Substitutions in a minibinder against a superfamily I helicase subunit

The starting design is a helical minibinder of 73 residues with no well-defined predicted position on its target, a protein annotated as a superfamily I DNA and RNA helicase and helicase subunit. All structures and binding outcomes here are computed, not measured.

Target sequence, possibly one domain of the protein: MNLAEVILEVGKSSPQDLAEALEGKVDEKEVAKIRLESAKFYLEQAELNMSLPAAASEDLYKAILEGMKSLKSYLGISEDLRNAIPKISDILGDWIDEAWELGLKLHYEGYISENFEESDLQFYFVKVERFIENCEIAIS

Starting design: QPSPEKSLVMDIILLVLYMRRELTLAGGGERRRTVEEYKARIYRVINSFAAGANPEQLAVVAELREMVRRLFQ

Here is the predicted structure of the unmutated complex.
Amino acid sequence: MNLAEVILEVGKSSPQDLAEALEGKVDEKEVAKIRLESAKFYLEQAELNMSLPAAASEDLYKAILEGMKSLKSYLGISEDLRNAIPKISDILGDWIDEAWELGLKLHYEGYISENFEESDLQFYFVKVERFIENCEIAIS
Amino acid sequence: QPSPEKSLVMDIILLVLYMRRELTLAGGGERRRTVEEYKARIYRVINSFAAGANPEQLAVVAELREMVRRLFQ
């Protein structure tokens, strides 16, 4: 698929799928921008799914993962995501570790165990939104 | 450094993604305005590139215009 044809896929494909397709083919800082849009996509999905706390929890977890992948790509860190987190945190600060731990809580306690109610998700949504805003600032 | 052609394509991709995100929040009349605004921004970026383009780059421009046309069809 040539790059011009990718434009047609942008209308159909998730930003996550686009980022994966372009990784290694275009500049890492541009991939980081697409990953940030993917993070925002999941944040919006979480807001739409608030009445389904388990689903919203997983959406918020995915938003955090995409934000972390955005930062990873921006910083040019080649390790897989899990191993990249300490390096990202060393560069950007403890808010990386805090977001990572929140993501794990959203996934395991929120999604897997289904332990959250809508009011919990409203609280966590604000924290994830702030994390994504910080990611946007960091890759600017 | 990415080539000028790749940078142009990436700019268009980002504009389309920005438009899609805004459309999730737009009402009926606002949807039409949002589409027209982003369409104009996309063509503005293409036209700016085309103004300084060599023949090989103009072939890329023609292809991009066709893809954008199909996207908004």

Each design is made from, and compared with, the best so far, called the working design. Residues belong to the binder unless identified as the target's.

1. Is the I13Q and L14W variant a weaker or stronger partner for the target? Weaker, the prediction suggests. The substitutions put a polar amide and a bulky ring side by side on helix 1. Neither version settles into a reliable position, so contacts cannot explain the difference. The starting design remains the working design.

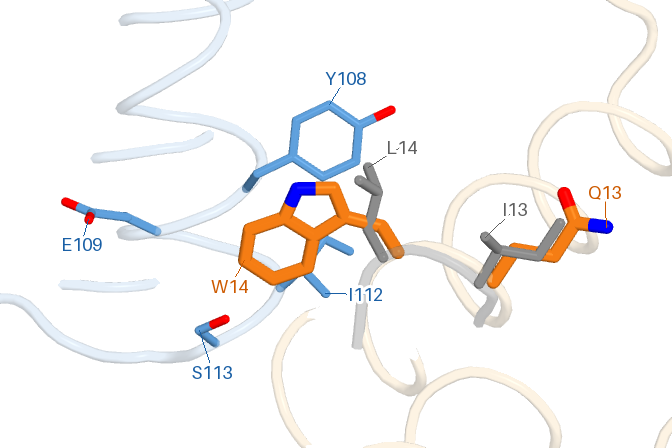
I13Q and L14W near target Y108, E109, I112 and S113, with the old binder laid onto the new pose, old side chains gray, new ones orange and target residues blue. Dashes in these pictures mark polar contacts in a single prediction; only those that persist from model to model count as bonds in the text.

2. Would T24M be worth keeping for binding? Yes, predicted binding improves greatly. The binder now has a defined position, with M24 on helix 1 lying against target F41, E44 and Q45. Methionine is longer and more flexible than threonine and better suited to a helix, which may help it cover the target's aromatic ring. T24M is carried forward.

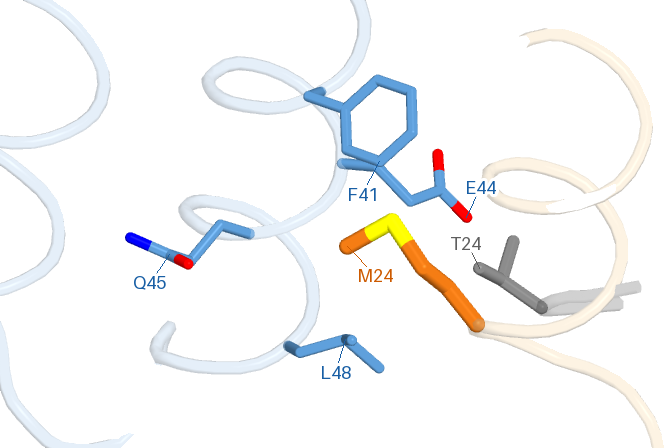
T24M with target F41, E44, Q45 and L48.

3. Which direction does binding move with I13K? Sharply downward, as modelled. I13 on helix 1 rests against target V6 and V10, whereas the lysine variant cannot be placed reliably. Burying a charge against two valines, with nothing to neutralise it, is probably costly. The working design keeps I13.

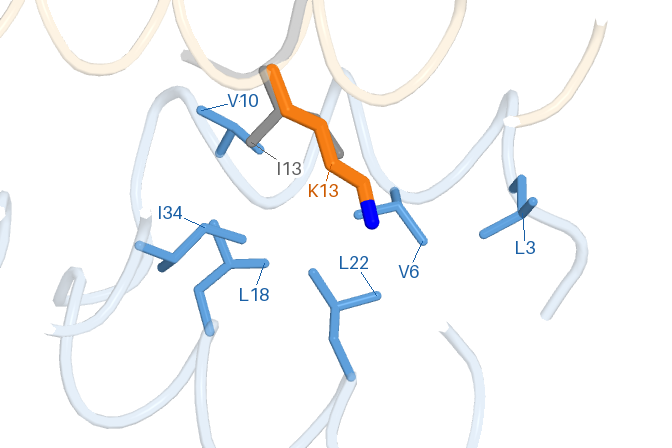
I13K laid onto the earlier design's pose, with target L3, V6, V10, L18, L22 and I34.

4. How does K6E alter the way the binder recognises the target? Predicted recognition improves. K6, early in helix 1, touches only target L3. Glutamate keeps that contact, adds target V26 and forms a hydrogen bond to the backbone of target D27. A carboxylate can accept a bond from a backbone amide, as lysine cannot, which may secure this end of the helix. K6E joins the working design.

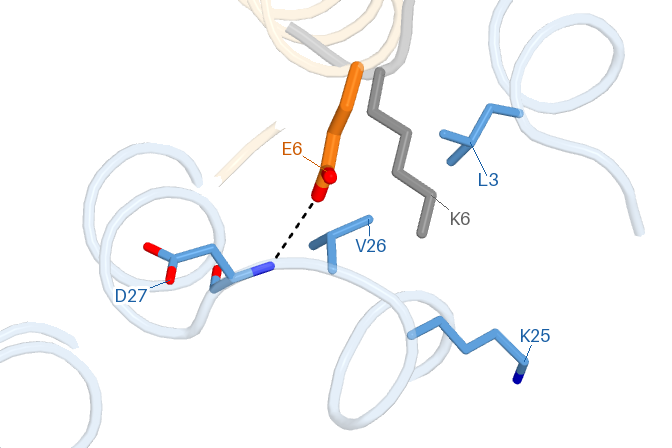
K6E with target L3, K25, V26 and D27.

5. Does M10W make the binder a weaker or stronger partner? Much weaker, by prediction. M10 on helix 1 meets target V26 and E30, and tryptophan adds target L3, L22 and I34. V9 and L17 also gain contacts, but E6 loses target V26 and its bond to target D27, while E63 loses its hydrogen bond to target N2. The rigid ring may shift the binder off these polar anchors. M10 stays.

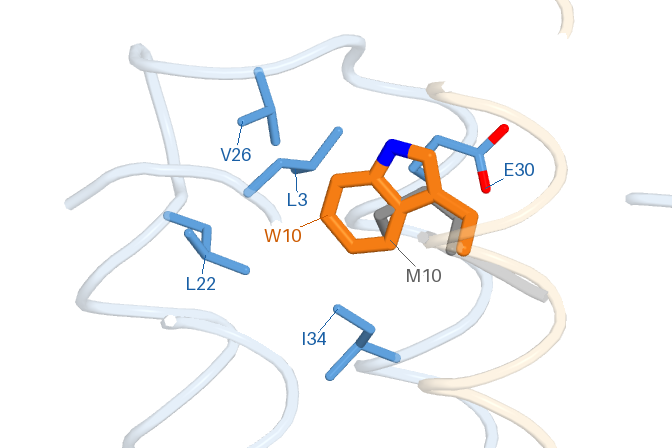
M10W with target L3, L22, V26, E30 and I34.

6. If L14I and M67V were adopted, would they be worth keeping? No, computed binding declines steeply. Position 14 still touches target K33, and position 67 on helix 3 still meets target A4, I7 and L8. V9 gains target I7, but E6 loses its bond to target D27. Both new side chains branch close to the backbone, which may suit the helices poorly, though the contacts hardly explain so large a drop. Neither is kept.

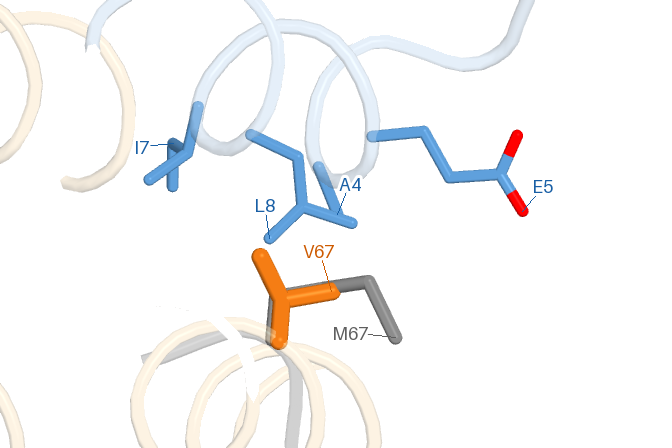
M67V with target A4, E5, I7 and L8.

7. Which way does binding move with L14F and E63K? Downward, in the prediction. F14 reaches beyond target K33 to I34 and E37, and L17 gains target L18. On helix 3, K63 stays against target A4 but lacks glutamate's hydrogen bond to target N2, while E6 lets go of target V26 and D27. The lost bonds may outweigh the added packing, though neither substitution can be singled out. The working design is unchanged.

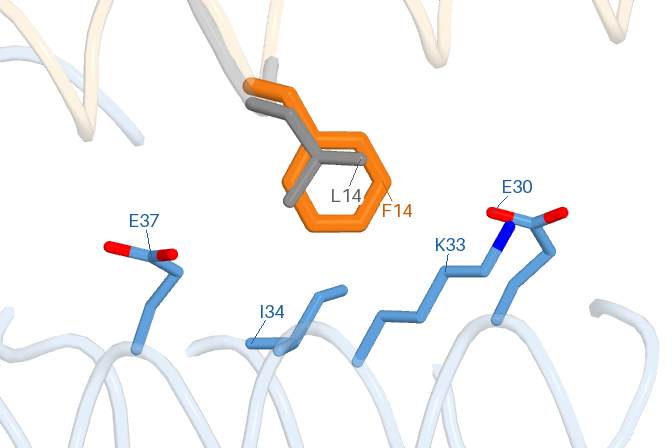
L14F with target E30, K33, I34 and E37.

8. How do I13V and L64V affect recognition of the target? Modelled recognition improves. V13 retains isoleucine's contacts with target V6 and V10, while position 64 on helix 3 moves from target A4 to I7. V9 and V68 also gain target I7, although R20 loses target G11. The smaller side chains together may let both helices close around that isoleucine. Both substitutions are carried forward.

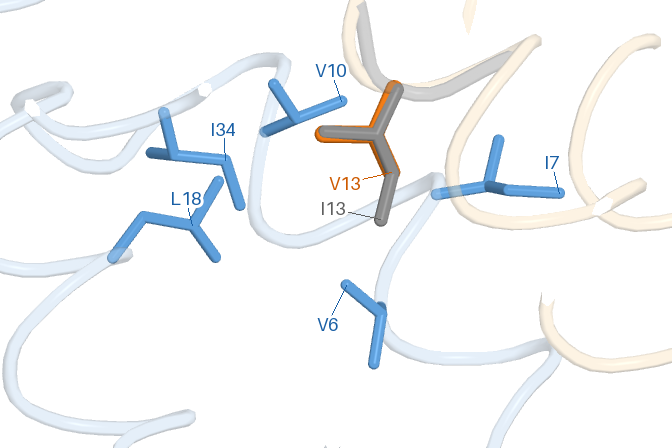
I13V with target V6, I7, V10, L18 and I34.

9. Is the design with L17F and L71F a weaker or stronger partner? Far weaker, the calculation indicates. L17 on helix 1 nestles among target V10, P15, I34 and E37, while L71 on helix 3 only grazes target I7, L8 and G11. With both phenylalanines, the binder loses its defined position. Crowding at position 17 is plausible, but L71F may contribute. Both leucines stay.

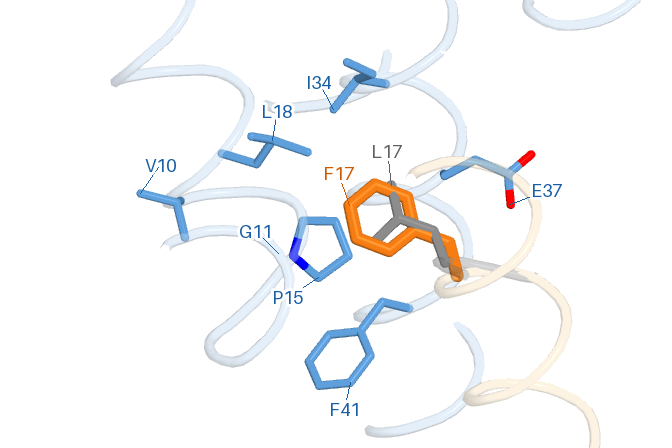
L17F with target V10, G11, P15, L18, I34, E37 and F41.

10. Would R21F and L71R be worth adopting? No, predicted binding falls greatly. R21 on helix 1 forms a salt bridge with target E37 and lies against target K40 and F41, despite the lysine's like charge. Phenylalanine cannot make that bridge, and R71 brings a charge to a position near nonpolar target I7 and L8. Either could explain why this variant finds no dependable placement. Both are set aside.

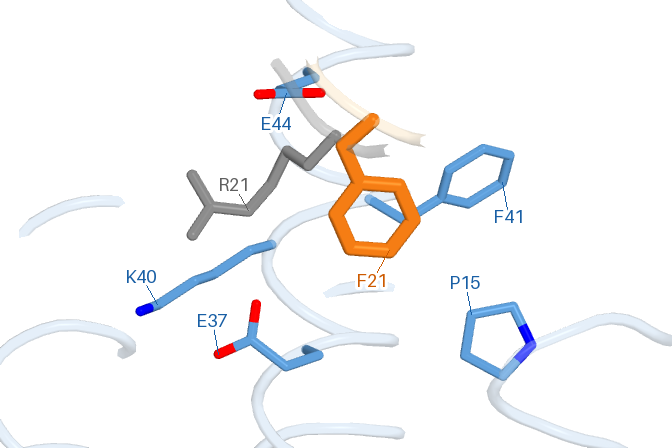
R21F with target P15, E37, K40, F41 and E44.

11. Which direction does binding take with E5N and V60F? Upward, as computed. V60 on helix 3 has no lasting contact, whereas phenylalanine reaches target L3 and A4. Position 5 on helix 1 only brushes target L3 before and after, and V13 loses target V6. The new nonpolar contact is a plausible reason for the gain, but the substitutions are not tested separately. Both enter the working design.

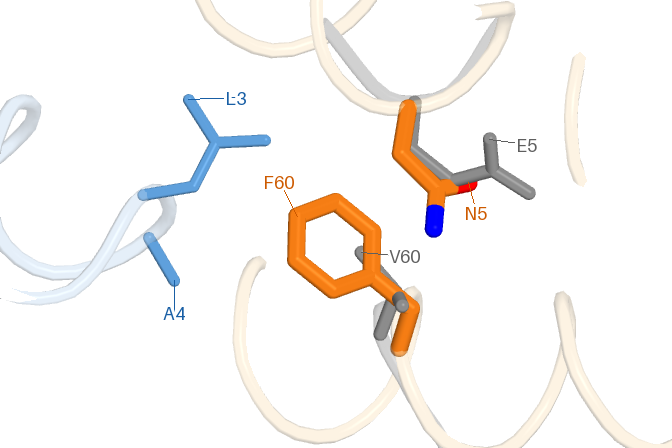
V60F and E5N with target L3 and A4.

12. How does R21H change recognition of the target? Recognition is predicted to worsen. Histidine keeps target F41 and trades target K40 for E44, but the salt bridge to target E37 disappears, and M10 loses target V26. Arginine's reach and charge appear to be worth more than relief from the nearby lysine's repulsion. R21 stays.

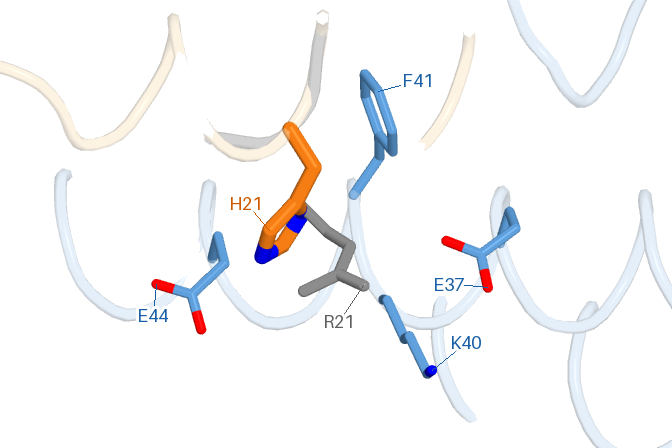
R21H with target E37, K40, F41 and E44.

13. Do M24L and F60L give a weaker or stronger partner? Weaker, as modelled. Where M24 spans target F41, E44 and Q45, leucine reaches only F41. L60 loses target L3 and scarcely meets target A4. Q1 and P2 gain contacts, and V13 exchanges target I34 for V6, but this apparently fails to offset the shorter reach of the leucines. M24 and F60 remain.

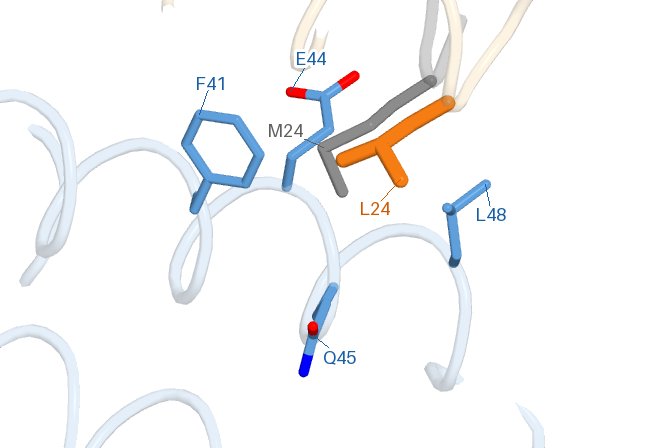
M24L with target F41, E44, Q45 and L48.

14. If V13L and L14D were adopted, would they merit keeping? No, expected binding drops sharply. V13 sits against target V10 and I34, and L14 against target K33, but the variant has no trustworthy pose. Leucine may crowd position 13. Aspartate could in principle pair with the target's lysine, but it removes nonpolar surface, favors helices less and would lie near acidic target E30 and E37. Neither is retained.

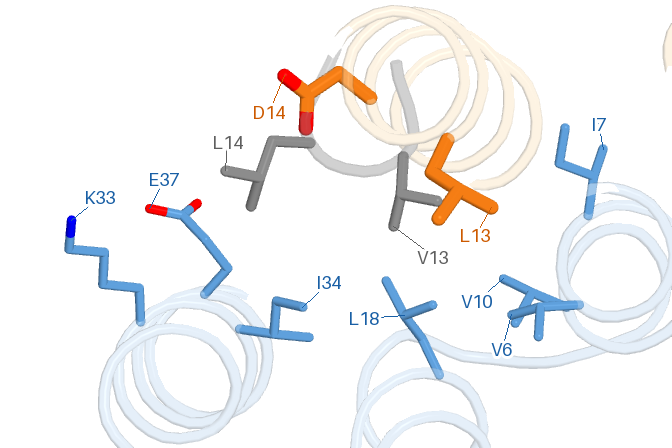
V13L and L14D with target V6, I7, V10, L18, K33, I34 and E37.

15. Where does binding move with L14Y? Downward, according to the prediction. Tyrosine keeps leucine's contact with target K33 and adds a hydrogen bond to target E30. However, M10 gives up target L22 and V26 for I34, and P2 loses target D27. The new bond seems not to repay the disturbed packing nearby. L14 stays.

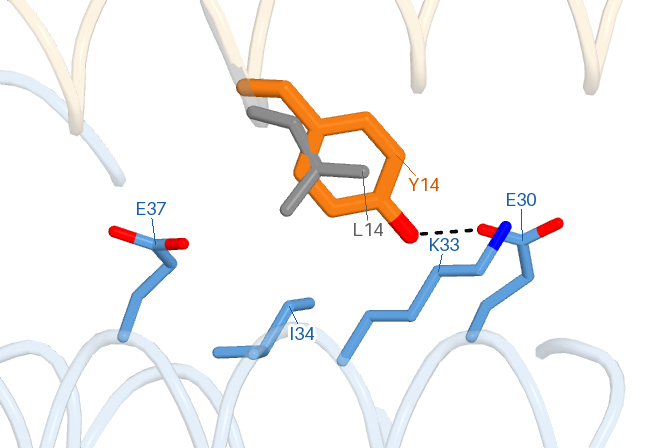
L14Y with target E30, K33, I34 and E37.

16. How does Q1S alter recognition of the target? Predicted recognition is essentially unchanged. Glutamine and serine alike only skim target D27 from the loop at the binder's N terminus, so this side chain probably contributes little. The working design keeps Q1.

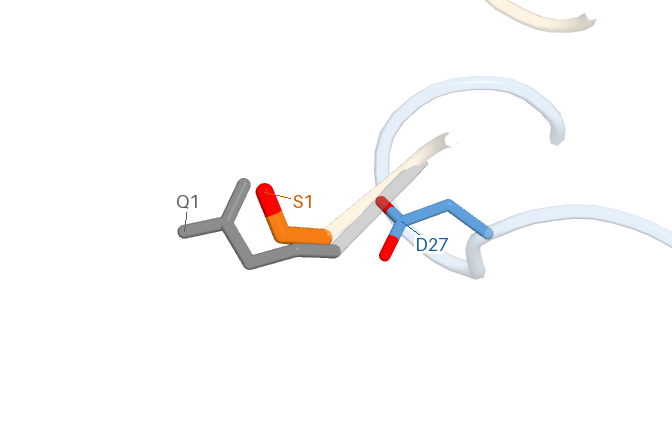
Q1S with target D27.

17. Is the Q1S and M67D variant a weaker or stronger partner? Weaker, by calculation. Position 1 again only skims target D27. M67 covers target A4, E5, I7 and L8, whereas aspartate keeps just the last two and sets a charge against them. Since Q1S alone makes little difference, M67D is the likely cause. Neither is kept.

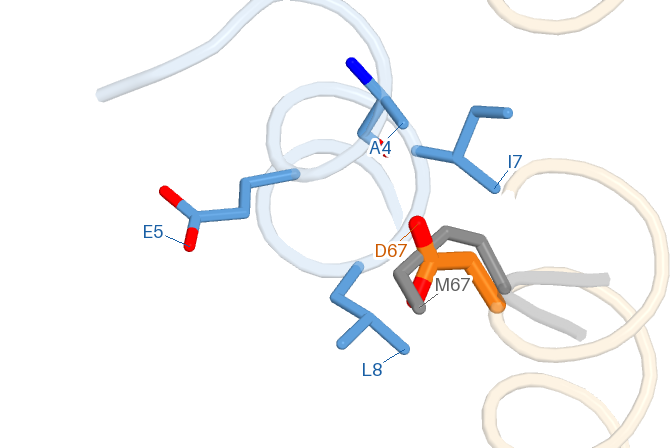
M67D with target A4, E5, I7 and L8.

The best of the series is design 11, which carries E5N, K6E, I13V, T24M, V60F and L64V and is predicted to bind far better than the starting design.

Its sequence: QPSPNESLVMDIVLLVLYMRRELMLAGGGERRRTVEEYKARIYRVINSFAAGANPEQLAFVAEVREMVRRLFQ

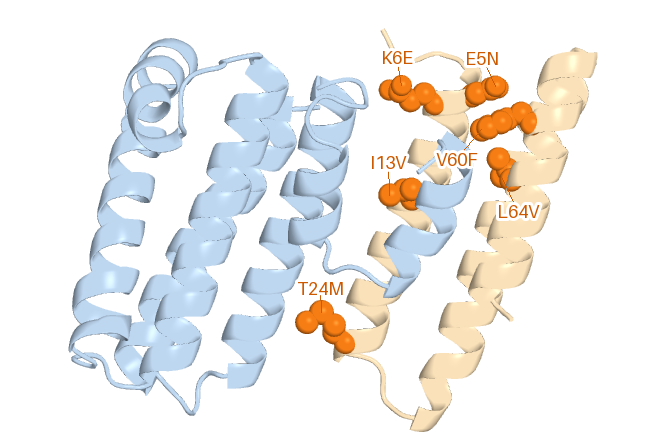
The whole final complex, with the target pale blue, the binder pale orange and side chains that differ from the start as orange spheres.

The predictions favor a binder that lays helices 1 and 3 over the nonpolar surface around target L3, I7, V10 and I34. On helix 1, they favor moderately sized nonpolar side chains: methionine at 10, valine at 13 and leucine at 14 and 17. On helix 3, they favor phenylalanine at 60 against target L3 and A4, valine at 64 against target I7, and methionine at 67 extending to target L8. Several of these preferences rest on paired substitutions and are less certain individually.

At the ends of helix 1, the predictions favor glutamate at 6, bonded to the backbone of target D27, and a long, flexible methionine at 24, against target F41. Nearby, arginine at 21 supplies the salt bridge to target E37. They disfavor charge at 13 or 67, large rings at 10 or 14 and possibly 17, and loss of that salt bridge. Extra contacts tend not to help predicted binding when they come at the cost of the hydrogen bond from E6 or the packing around M10.